# A nanobody against the helical face of a HEAT repeat protein

The surface this nanobody covered was built mostly from neighbouring helices, with a few loop residues at the margins. Like many helical faces, it mixed small and branched hydrophobic side chains with charged ones. It belonged to a HEAT repeat domain-containing protein from *Bradyrhizobium*, and the sequence used may represent just one domain.

Target sequence: MGKLNDADERVRCSALHTLACDRCKEGACKPEEGEVLPKAIRLLARDPDAHVRAMAIEVVGQFVHTNALAAAAVSAAQQDDENSTVRKKAGWYVPGGPIYRRTKPRLGTIGAEQSR

Starting nanobody: QVQLVESGGGSVQAGGSLRLSCAASGSSISNYLMGWYRQAPGKQRELVAAIYSDGLPLYADFVKGRFTISRDNAKNTVYLQMNSLKPEDTAVYYCKAEKEGYSPYSEDYPYWGQGTQVTVSS

Structure prediction before any mutation:
């Protein structure tokens, strides 16, 4: 978490990548959404480095179906980010986007979600 | 402990404006993520807007630039300016406060106000 505030953008990007890969493990990570998501949203909205903002989308995008702040943050990036690659990537996670559609929760997946 | 009291609701015709206020007491909101949520009869409560402690705002897509959230930490108050109101904006509007460094334990639970009714007639 402290690495998300590092002066070096490569450290911030690597920390986001780790969080995207290590998203809440079943039971052991239950408080992490409450800590991780607000900071990832700030990085997506305000980090001066476009690679950091693009990597923040990977973290925030995991929550677009279940967290209204995550959905709002990705939509804002899609509309307003100065970098075209960030806008395009954010577009994958808004309603109608390919990752949004691919990751939409399904009825009958209760067992897989409960095992988390 | 934080106590939240909403005000500024009322009835307005479509196209009109209202400004909601959320006055906090008990503790400063300077380190809180503040939000406005709404709930229409028979529907789930949904995010309208949120604002981080440093002033970063977030809006739900349906807002489409019609609403503006702001905060005044010196007055311990959060506002929602609602313009171009539509009948579908009719709901009870709730203020929410939560710490940005979330903890799942009781003292860090989010706080909610009692709600203020907004009614938009066509």
């Amino acid at each position: 978490m402290g690495k998300l505030n590092d002066a070096d953008e490569r450290v911030r990007c690597s920390a986001l990548h780790t969080l995207a890969c290590d998203r809440c493990k079943e039971g052991a990570c239950k408080p992490e959404e409450g800590e991780v998501l607000p900071k990832a949203i700030r990085l997506l909205a305000r980090d001066p480095d476009a690679h950091v903002r693009a990597m923040a989308i990977e973290v925030v995008g995991q929550f677009v179906h279940t967290n209204a702040l995550a959905a709002a943050a990705v939509s804002a990036a899609q509309q307003d980010d100065e970098n075209s690659t960030v806008r395009k990537k954010a577009g994958w996670y808004v309603p109608g986007g390919p990752i949004y559609r691919r990751t939409k929760p399904r009825l009958g997946t209760i067992g897989a979600e409960q095992s988390r | 402990q934080v106590q939240l009291v909403e005000s500024g609701g009322g009835s307005v015709q479509a196209g009109g404006s209202l400004r909601l206020s959320c006055a906090a007491s008990g503790s400063s909101i300077s380190n809180y993520l503040m939000g406005w949520y709404r709930q229409a009869p028979g529907k789930q409560r949904e995010l309208v807007a949120a604002i981080y402690s440093d002033g970063l705002p977030l809006y739900a897509d349906f807002v489409k630039g019609r609403f503006t959230i702001s905060r005044d930490n010196a007055k311990n108050t959060v506002y929602l300016q609602m313009n171009s109101l539509k009948p579908e904006d009719t709901a009870v509007y709730y203020c929410k406060a939560e710490k940005e460094g979330y903890s799942p334990y009781s003292e860090d639970y989010p706080y909610w106000g009692q709600g203020t009714q907004v009614t938009v007639s066509s």

Every structure and binding effect described here was computed, and none was measured in a lab. Residues are numbered sequentially along each chain, without an antibody numbering scheme. A script made each variant from the baseline, meaning the best design up to that point. The first baseline was the starting nanobody, which could not be placed reliably on the target.

## CDR2 and its flanks

The first variant, L56K/Y59P, was predicted to bind more weakly than the baseline. Both changes fell in CDR2, the nanobody's second binding loop. Lysine put a charge where a hydrophobic side chain had been, and proline restricted the backbone. Neither design had a dependable placement, so contacts could not explain the loss.

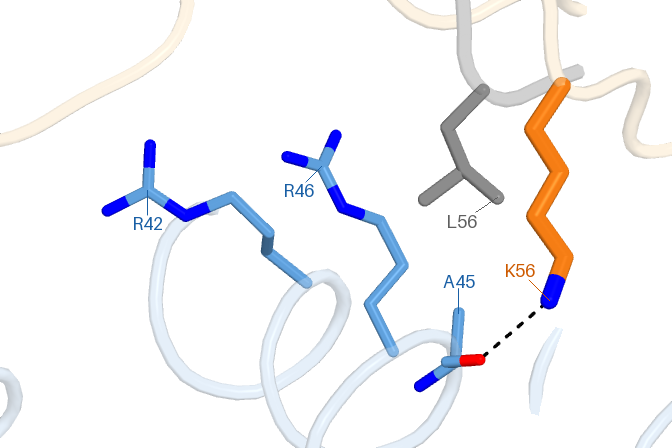
L56K, with the old side chain in gray, the new one in orange, and target Arg42, Ala45 and Arg46 in blue. In every panel, a dashed line is a polar contact in that particular model; some don't hold up in repeat predictions, and the text doesn't count them.

Predicted binding by the A50G/L58I variant trailed that of the baseline. These CDR2 changes removed a methyl group at position 50 and moved the side-chain branch closer to the backbone at 58. The nanobody's position remained uncertain, leaving no contacts to compare.

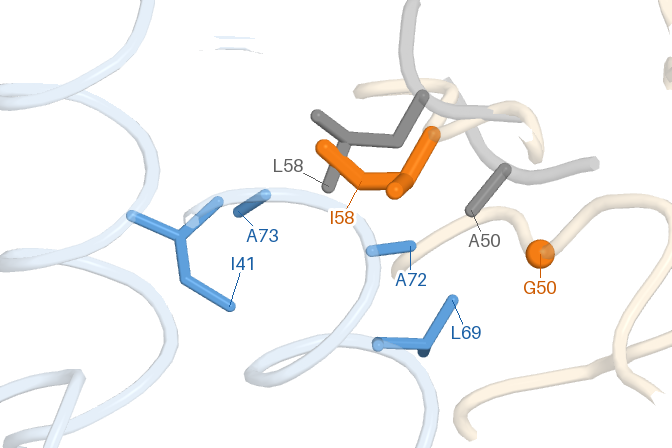
A50G and L58I, shown with target Ile41, Leu69, Ala72 and Ala73.

Following D54I/P104S, computed binding to the target was reduced. The variant gave up a negative charge in CDR2 and a rigid proline in CDR3. With the complex still ill-defined, the cause was unclear, and the starting design remained the baseline.

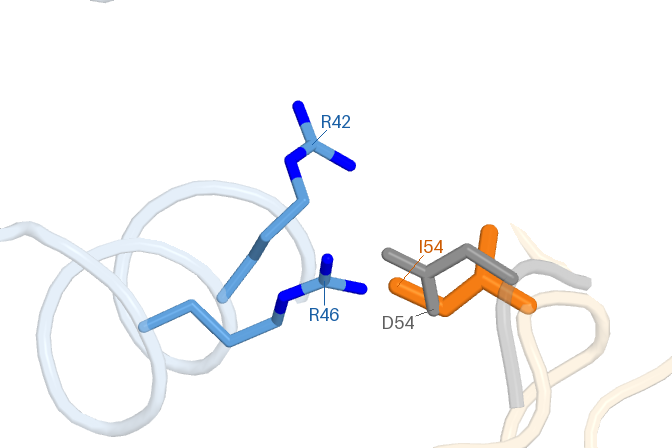
D54I, shown with target Arg42 and Arg46.

## Binder positions 52 and 33

Y52F seemed to help predicted binding greatly. Removing a single hydroxyl from CDR2 gave a well-defined complex, in which binder Phe52 rested against target Pro38 and Ile41. Those nonpolar side chains offer a hydroxyl no hydrogen bond, so the plain ring was probably easier to bury there. Y52F was carried forward as the new baseline.

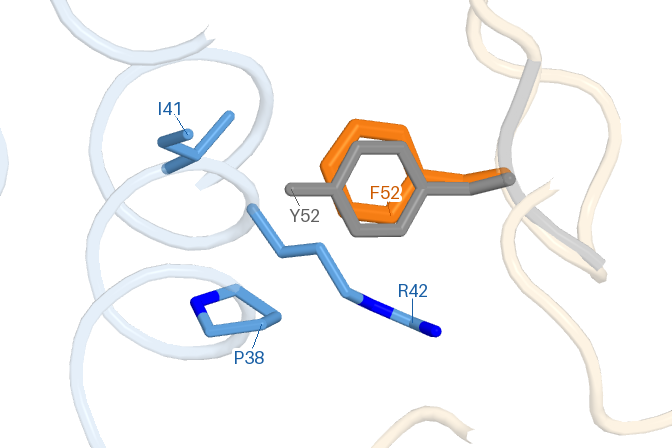
Y52F, shown with target Pro38, Ile41 and Arg42.

Next came L33S, and this binder was expected to bind far more weakly than the baseline. In CDR1, Leu33 had leaned on target Leu69. With serine there, the nanobody no longer had a clear placement. This change came alone, which suggested that a short polar side chain could not replace the hydrophobic contact between the leucines.

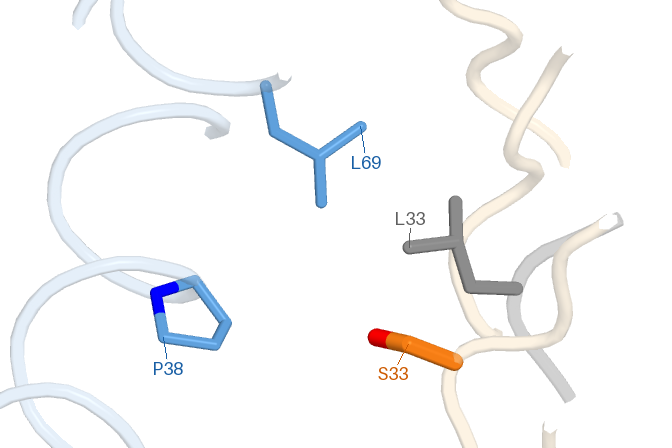
L33S, shown with target Pro38 and Leu69.

Modelled binding by the L33A/F52Y variant fell far behind that of the baseline. It shortened the binder leucine that met target Leu69 and restored the hydroxyl on the ring beside target Pro38 and Ile41. The complex became uncertain again. Undoing Y52F might have been enough to cause this, so alanine's share was unknown.

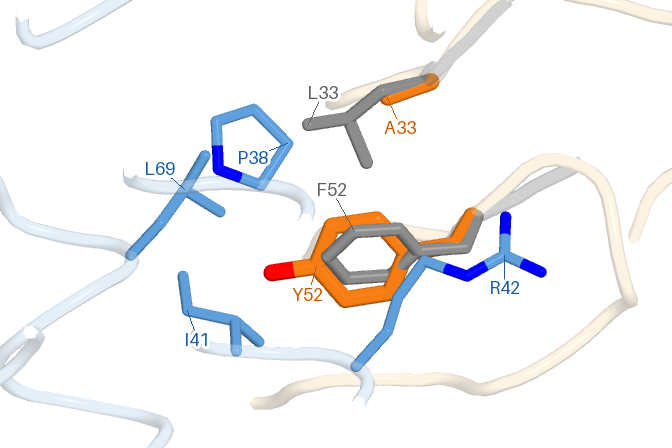
L33A/F52Y laid onto the earlier design's pose, with target Pro38, Ile41, Arg42 and Leu69.

## Where CDR2 met the helices

After L56Y/L58W, predicted binding was sharply reduced. Binder Leu56 had lain against target Arg42, Ala45 and Arg46, while binder Leu58 met target Leu69 and Ala73. With large aromatics at both CDR2 positions, no reliable arrangement emerged. Alanines let a partner come close to a helix, and the rings may have been too bulky for that approach.

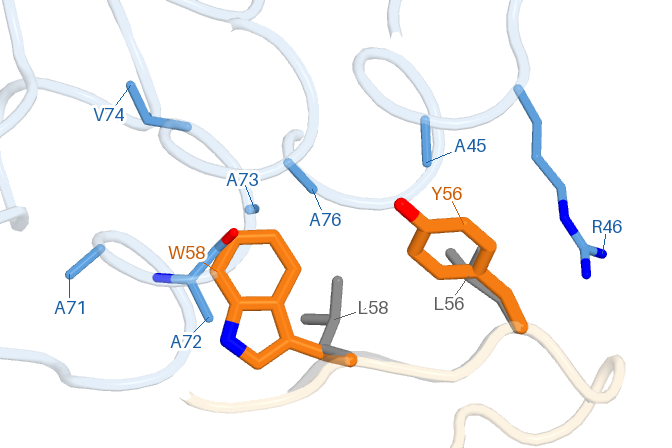
L56Y/L58W laid onto the earlier design's pose, with target residues including Ala45, Arg46, Ala72 and Ala73.

L56Y/E100D appeared to hurt computed binding. Binder Tyr56 still touched target Ala45 and Arg46 but lacked leucine's contact with Arg42. In CDR3, the shorter Asp100 kept the salt bridge that Glu100 had made to that same arginine. The visible loss was thus at position 56, although a cost from shortening the acid could not be excluded.

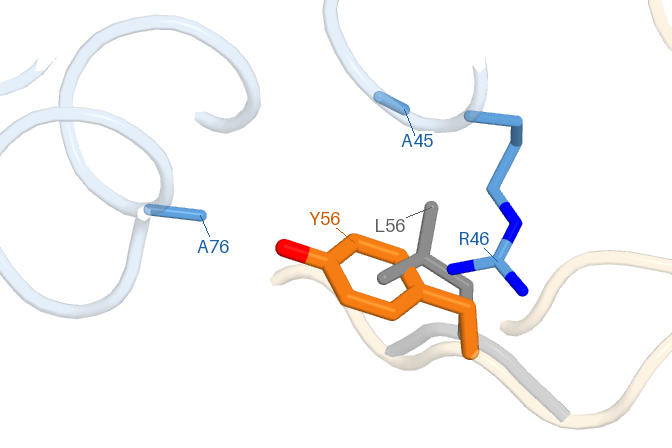
L56Y with the old binder laid onto the new pose, beside target Ala45, Arg46 and Ala76.

The L56D/L58F binder was predicted to bind much more weakly than the baseline. Its placement was too uncertain to say what replaced the leucines' contacts around target Ala45 and Leu69. Aspartate might look a natural partner for target Arg42 and Arg46, but arginine also has a hydrocarbon stem, which leucine may have been using. Phenylalanine at 58 could equally have fitted poorly.

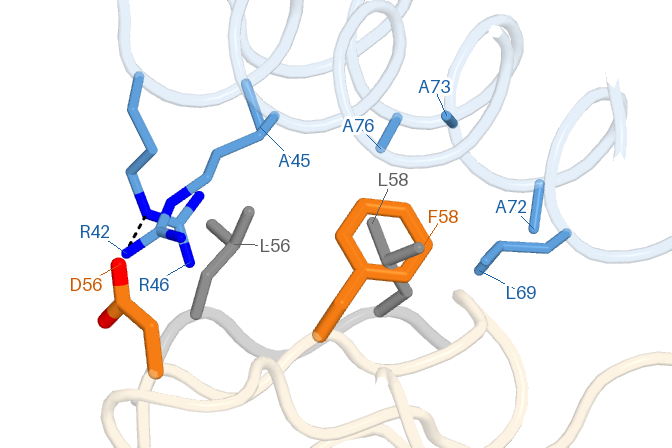
L56D/L58F, shown with target residues including Arg42, Arg46, Leu69 and Ala73.

Predicted binding by the F52S variant fell far short of the baseline's. Serine removed the ring that had covered target Pro38 and Ile41, and the nanobody lost its defined position. Together with the tyrosine result, this suggested that position 52 needed hydrophobic bulk without a polar tip. The baseline still carried only Y52F.

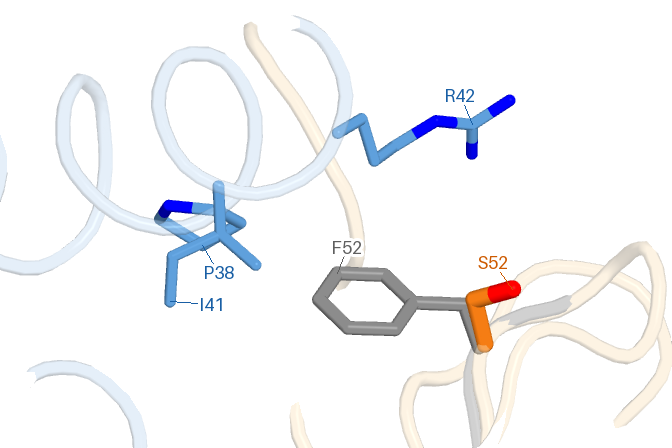
F52S laid onto the earlier design's pose, with target Pro38, Ile41 and Arg42.

## CDR3 alongside CDR2

Following Y59D/Y102S, modelled binding was reduced. Binder position 59 only grazed target Ala72, whether as tyrosine or aspartate. In CDR3, Tyr102 had lain against target Gly34, whereas Ser102 merely brushed Glu35. Glycine leaves a flat patch that a ring can cover, so that loss may have mattered. A new hydrogen bond from binder Lys64 to target Gln79 did not make up the difference.

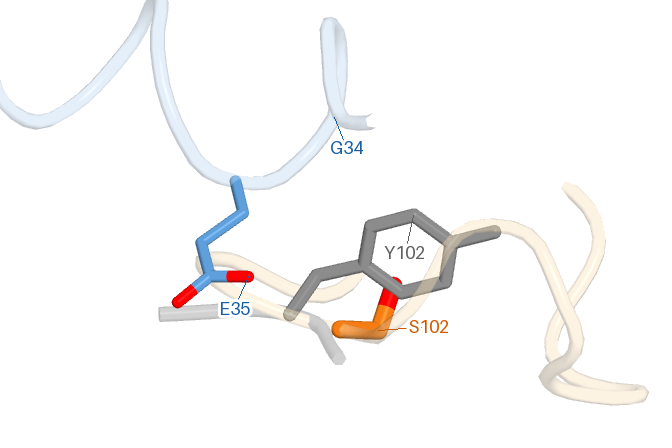
Y102S, shown with target Gly34 and Glu35.

P57T/P110Y seemed to help predicted binding. Neither position 57 in CDR2 nor 110 in CDR3 made a lasting contact with the target, before or after, so direct contacts did not explain the gain. The nanobody did shift, perhaps because replacing the prolines let its loops settle differently. Both changes joined the baseline.

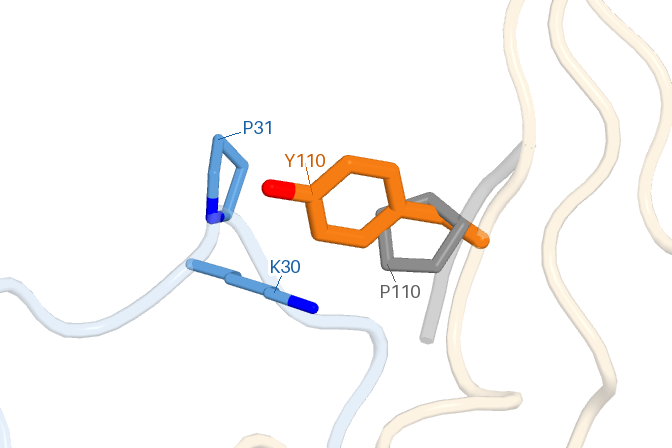
P110Y with the old binder laid onto the new pose, beside target Lys30 and Pro31.

With L56F/P104D, the binder was expected to bind more weakly than the new baseline. Phe56 kept leucine's contacts with target Ala45 and Arg46 but missed Arg42, and Asp104 gave up proline's contact with target Glu32. As the nanobody moved, its Leu33 reached target Pro38 and its Phe52 reached Arg42, but its Asp54 lost both packing and a salt bridge with that arginine. The trade seemed unfavorable, though either change could have driven it.

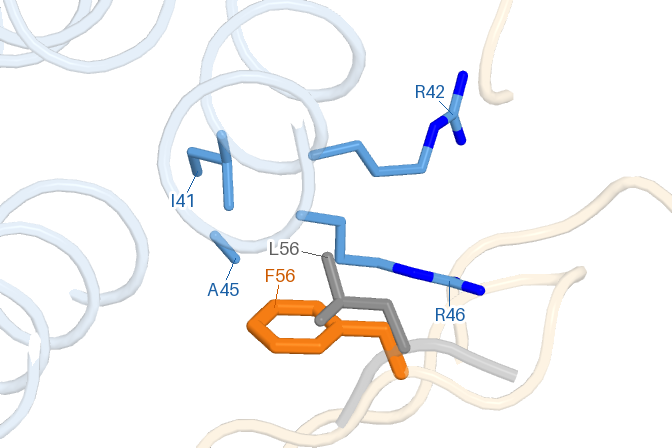
L56F, shown with target Ile41, Arg42, Ala45 and Arg46.

## Around target Arg42

Computed binding by the F52W/L58V variant trailed that of the baseline by a wide margin. Tryptophan enlarged the side chain facing target Pro38 and Ile41, while valine shortened the one facing target Leu69 and Ala73. No trustworthy complex resulted. Both replacements were hydrophobic, which suggested that size and shape also mattered at one or both sites.

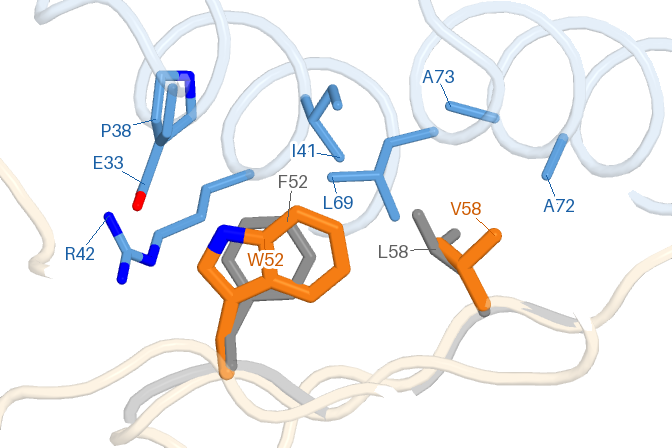
F52W/L58V laid onto the earlier design's pose, with target residues including Pro38, Ile41, Leu69 and Ala73.

After L56Y/G101K, predicted binding dropped steeply. Tyr56 touched only target Ala45, losing leucine's contacts with Arg42 and Arg46. In CDR3, Gly101 had skimmed target Glu35, but lysine found no consistent partner despite its opposite charge. The nanobody shifted, and packing was lost between binder Asp54 and target Arg42, and between binder Leu58 and target Leu69. Added bulk at either changed position may have displaced it.

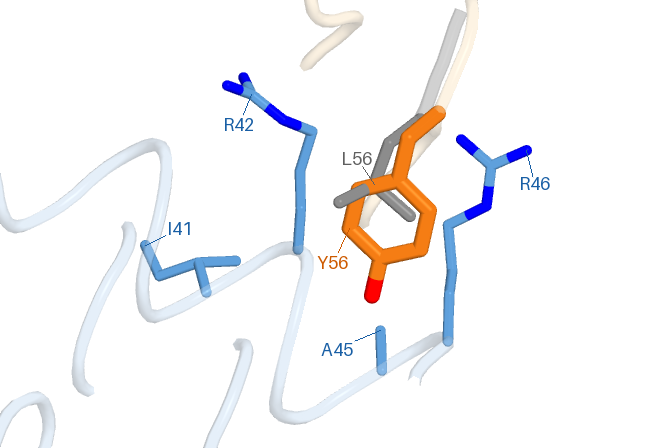
L56Y, shown with target Ile41, Arg42, Ala45 and Arg46.

F52L/S106D appeared to help modelled binding. Leu52 settled against target Arg42 instead of Pro38 and Ile41, and binder Leu56 now reached Ile41. Position 106 in CDR3 had no persistent target contact in either form, but its neighbour Tyr105 gained packing and a hydrogen bond with target Glu33. The smaller hydrophobe may have allowed a closer fit, or Asp106 may have reshaped CDR3. Both changes were carried into the baseline.

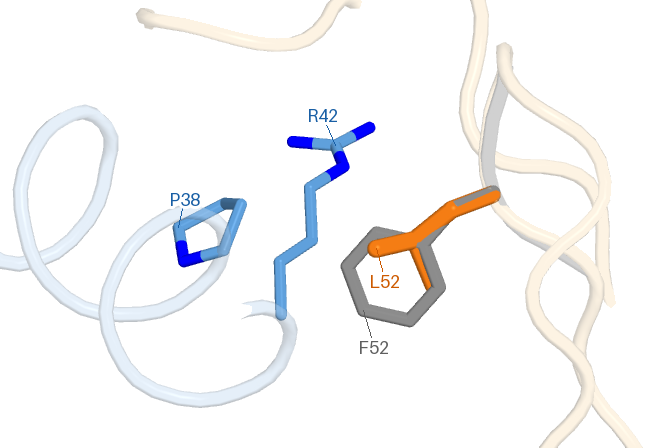
F52L with the old binder laid onto the new pose, beside target Pro38 and Arg42.

The G55K/Y59N binder was predicted to bind more weakly than this baseline. Little changed locally in CDR2, where position 55 still glanced off target Arg46 and position 59 off target Ala72. Farther away, binder Tyr105 lost its packing and hydrogen bond with target Glu33, along with a hydrogen bond to the backbone of target Thr66. The cost was probably indirect, by a route the contacts did not reveal.

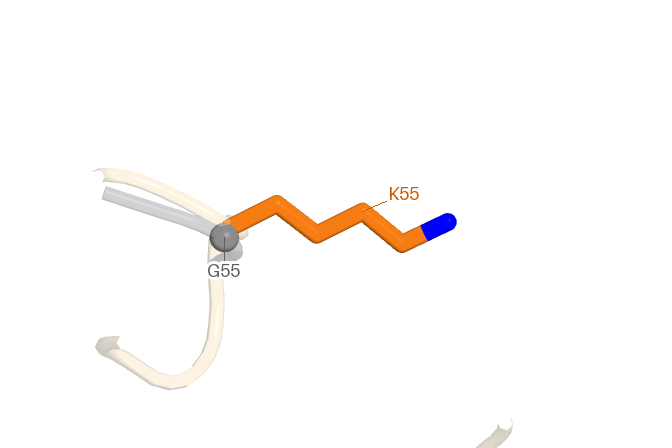
G55K, with no target residue near enough to be drawn.

Predicted binding by the L52Y/G101S variant lagged far behind that of the baseline. Tyr52 exchanged leucine's contact with target Arg42 for Pro38 and Ile41. Ser101 lost glycine's backbone hydrogen bond to target Gly34 and only brushed Gly34 and Glu35. Binder Tyr102 gained contact with Gly34, but binder Asp54 lost its packing against Arg42, and binder Leu56 parted from target Ile41 and Arg46. The returning hydroxyl and the loss of glycine's flexibility were both plausible causes.

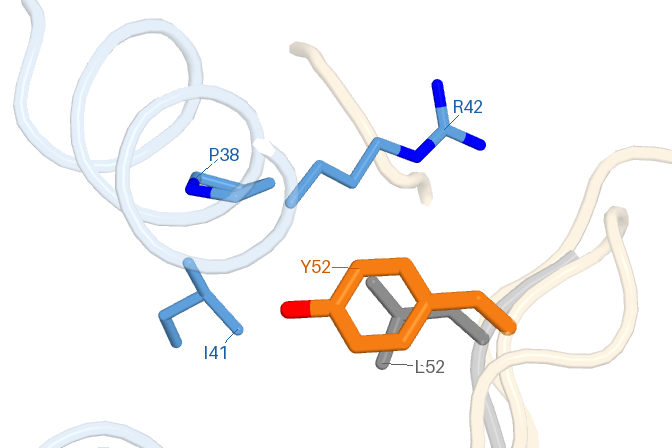
L52Y, shown with target Pro38, Ile41 and Arg42.

## The whole interface

The best design overall carried Y52L/P57T/S106D/P110Y. It formed a well-defined modelled complex and was predicted to bind far better than the start.

Final nanobody: QVQLVESGGGSVQAGGSLRLSCAASGSSISNYLMGWYRQAPGKQRELVAAILSDGLTLYADFVKGRFTISRDNAKNTVYLQMNSLKPEDTAVYYCKAEKEGYSPYDEDYYYWGQGTQVTVSS

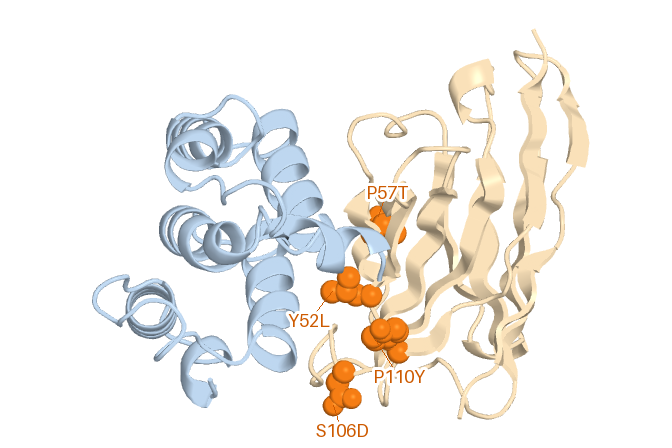
The final complex, with the target in pale blue, the binder in pale orange, and side chains that differ from the start as orange spheres.

The predictions favored a core of medium-sized hydrophobic side chains. Binder Leu33 and framework Leu47 met target Leu69, binder Leu58 spanned target Ile41, Leu69 and Ala73, and binder Leu56 lay along the helix from Ile41 to Arg46. Position 52 did best as phenylalanine or leucine. The evidence was cleanest at 33 and 52, where single changes were tested. Every replacement at 56 or 58 also lost ground, but always alongside another change.

Around that core, the favored design supplied polar partners. Target Arg42 was the hub, touched by binder Leu52 and Leu56, hydrogen-bonded by Ser53, and held in salt bridges by Asp54 and Glu100. In CDR3, Gly101 bonded to the backbone of target Gly34, while Pro104 and Tyr105 covered target Glu33. From the framework, Asp61 hydrogen-bonded to target Ser75 and Gln79, and Lys64 paired with target Asp80.

For this surface, the predictions favored keeping leucine at binder positions 33, 56 and 58, acids at 54 and 100, and glycine at 101. They also favored replacing the prolines at 57 and 110 as a pair. They argued against serine at 33, against serine or tyrosine at 52 and, less directly, against tryptophan at 52, charges at 56 and aromatic rings at 56 or 58.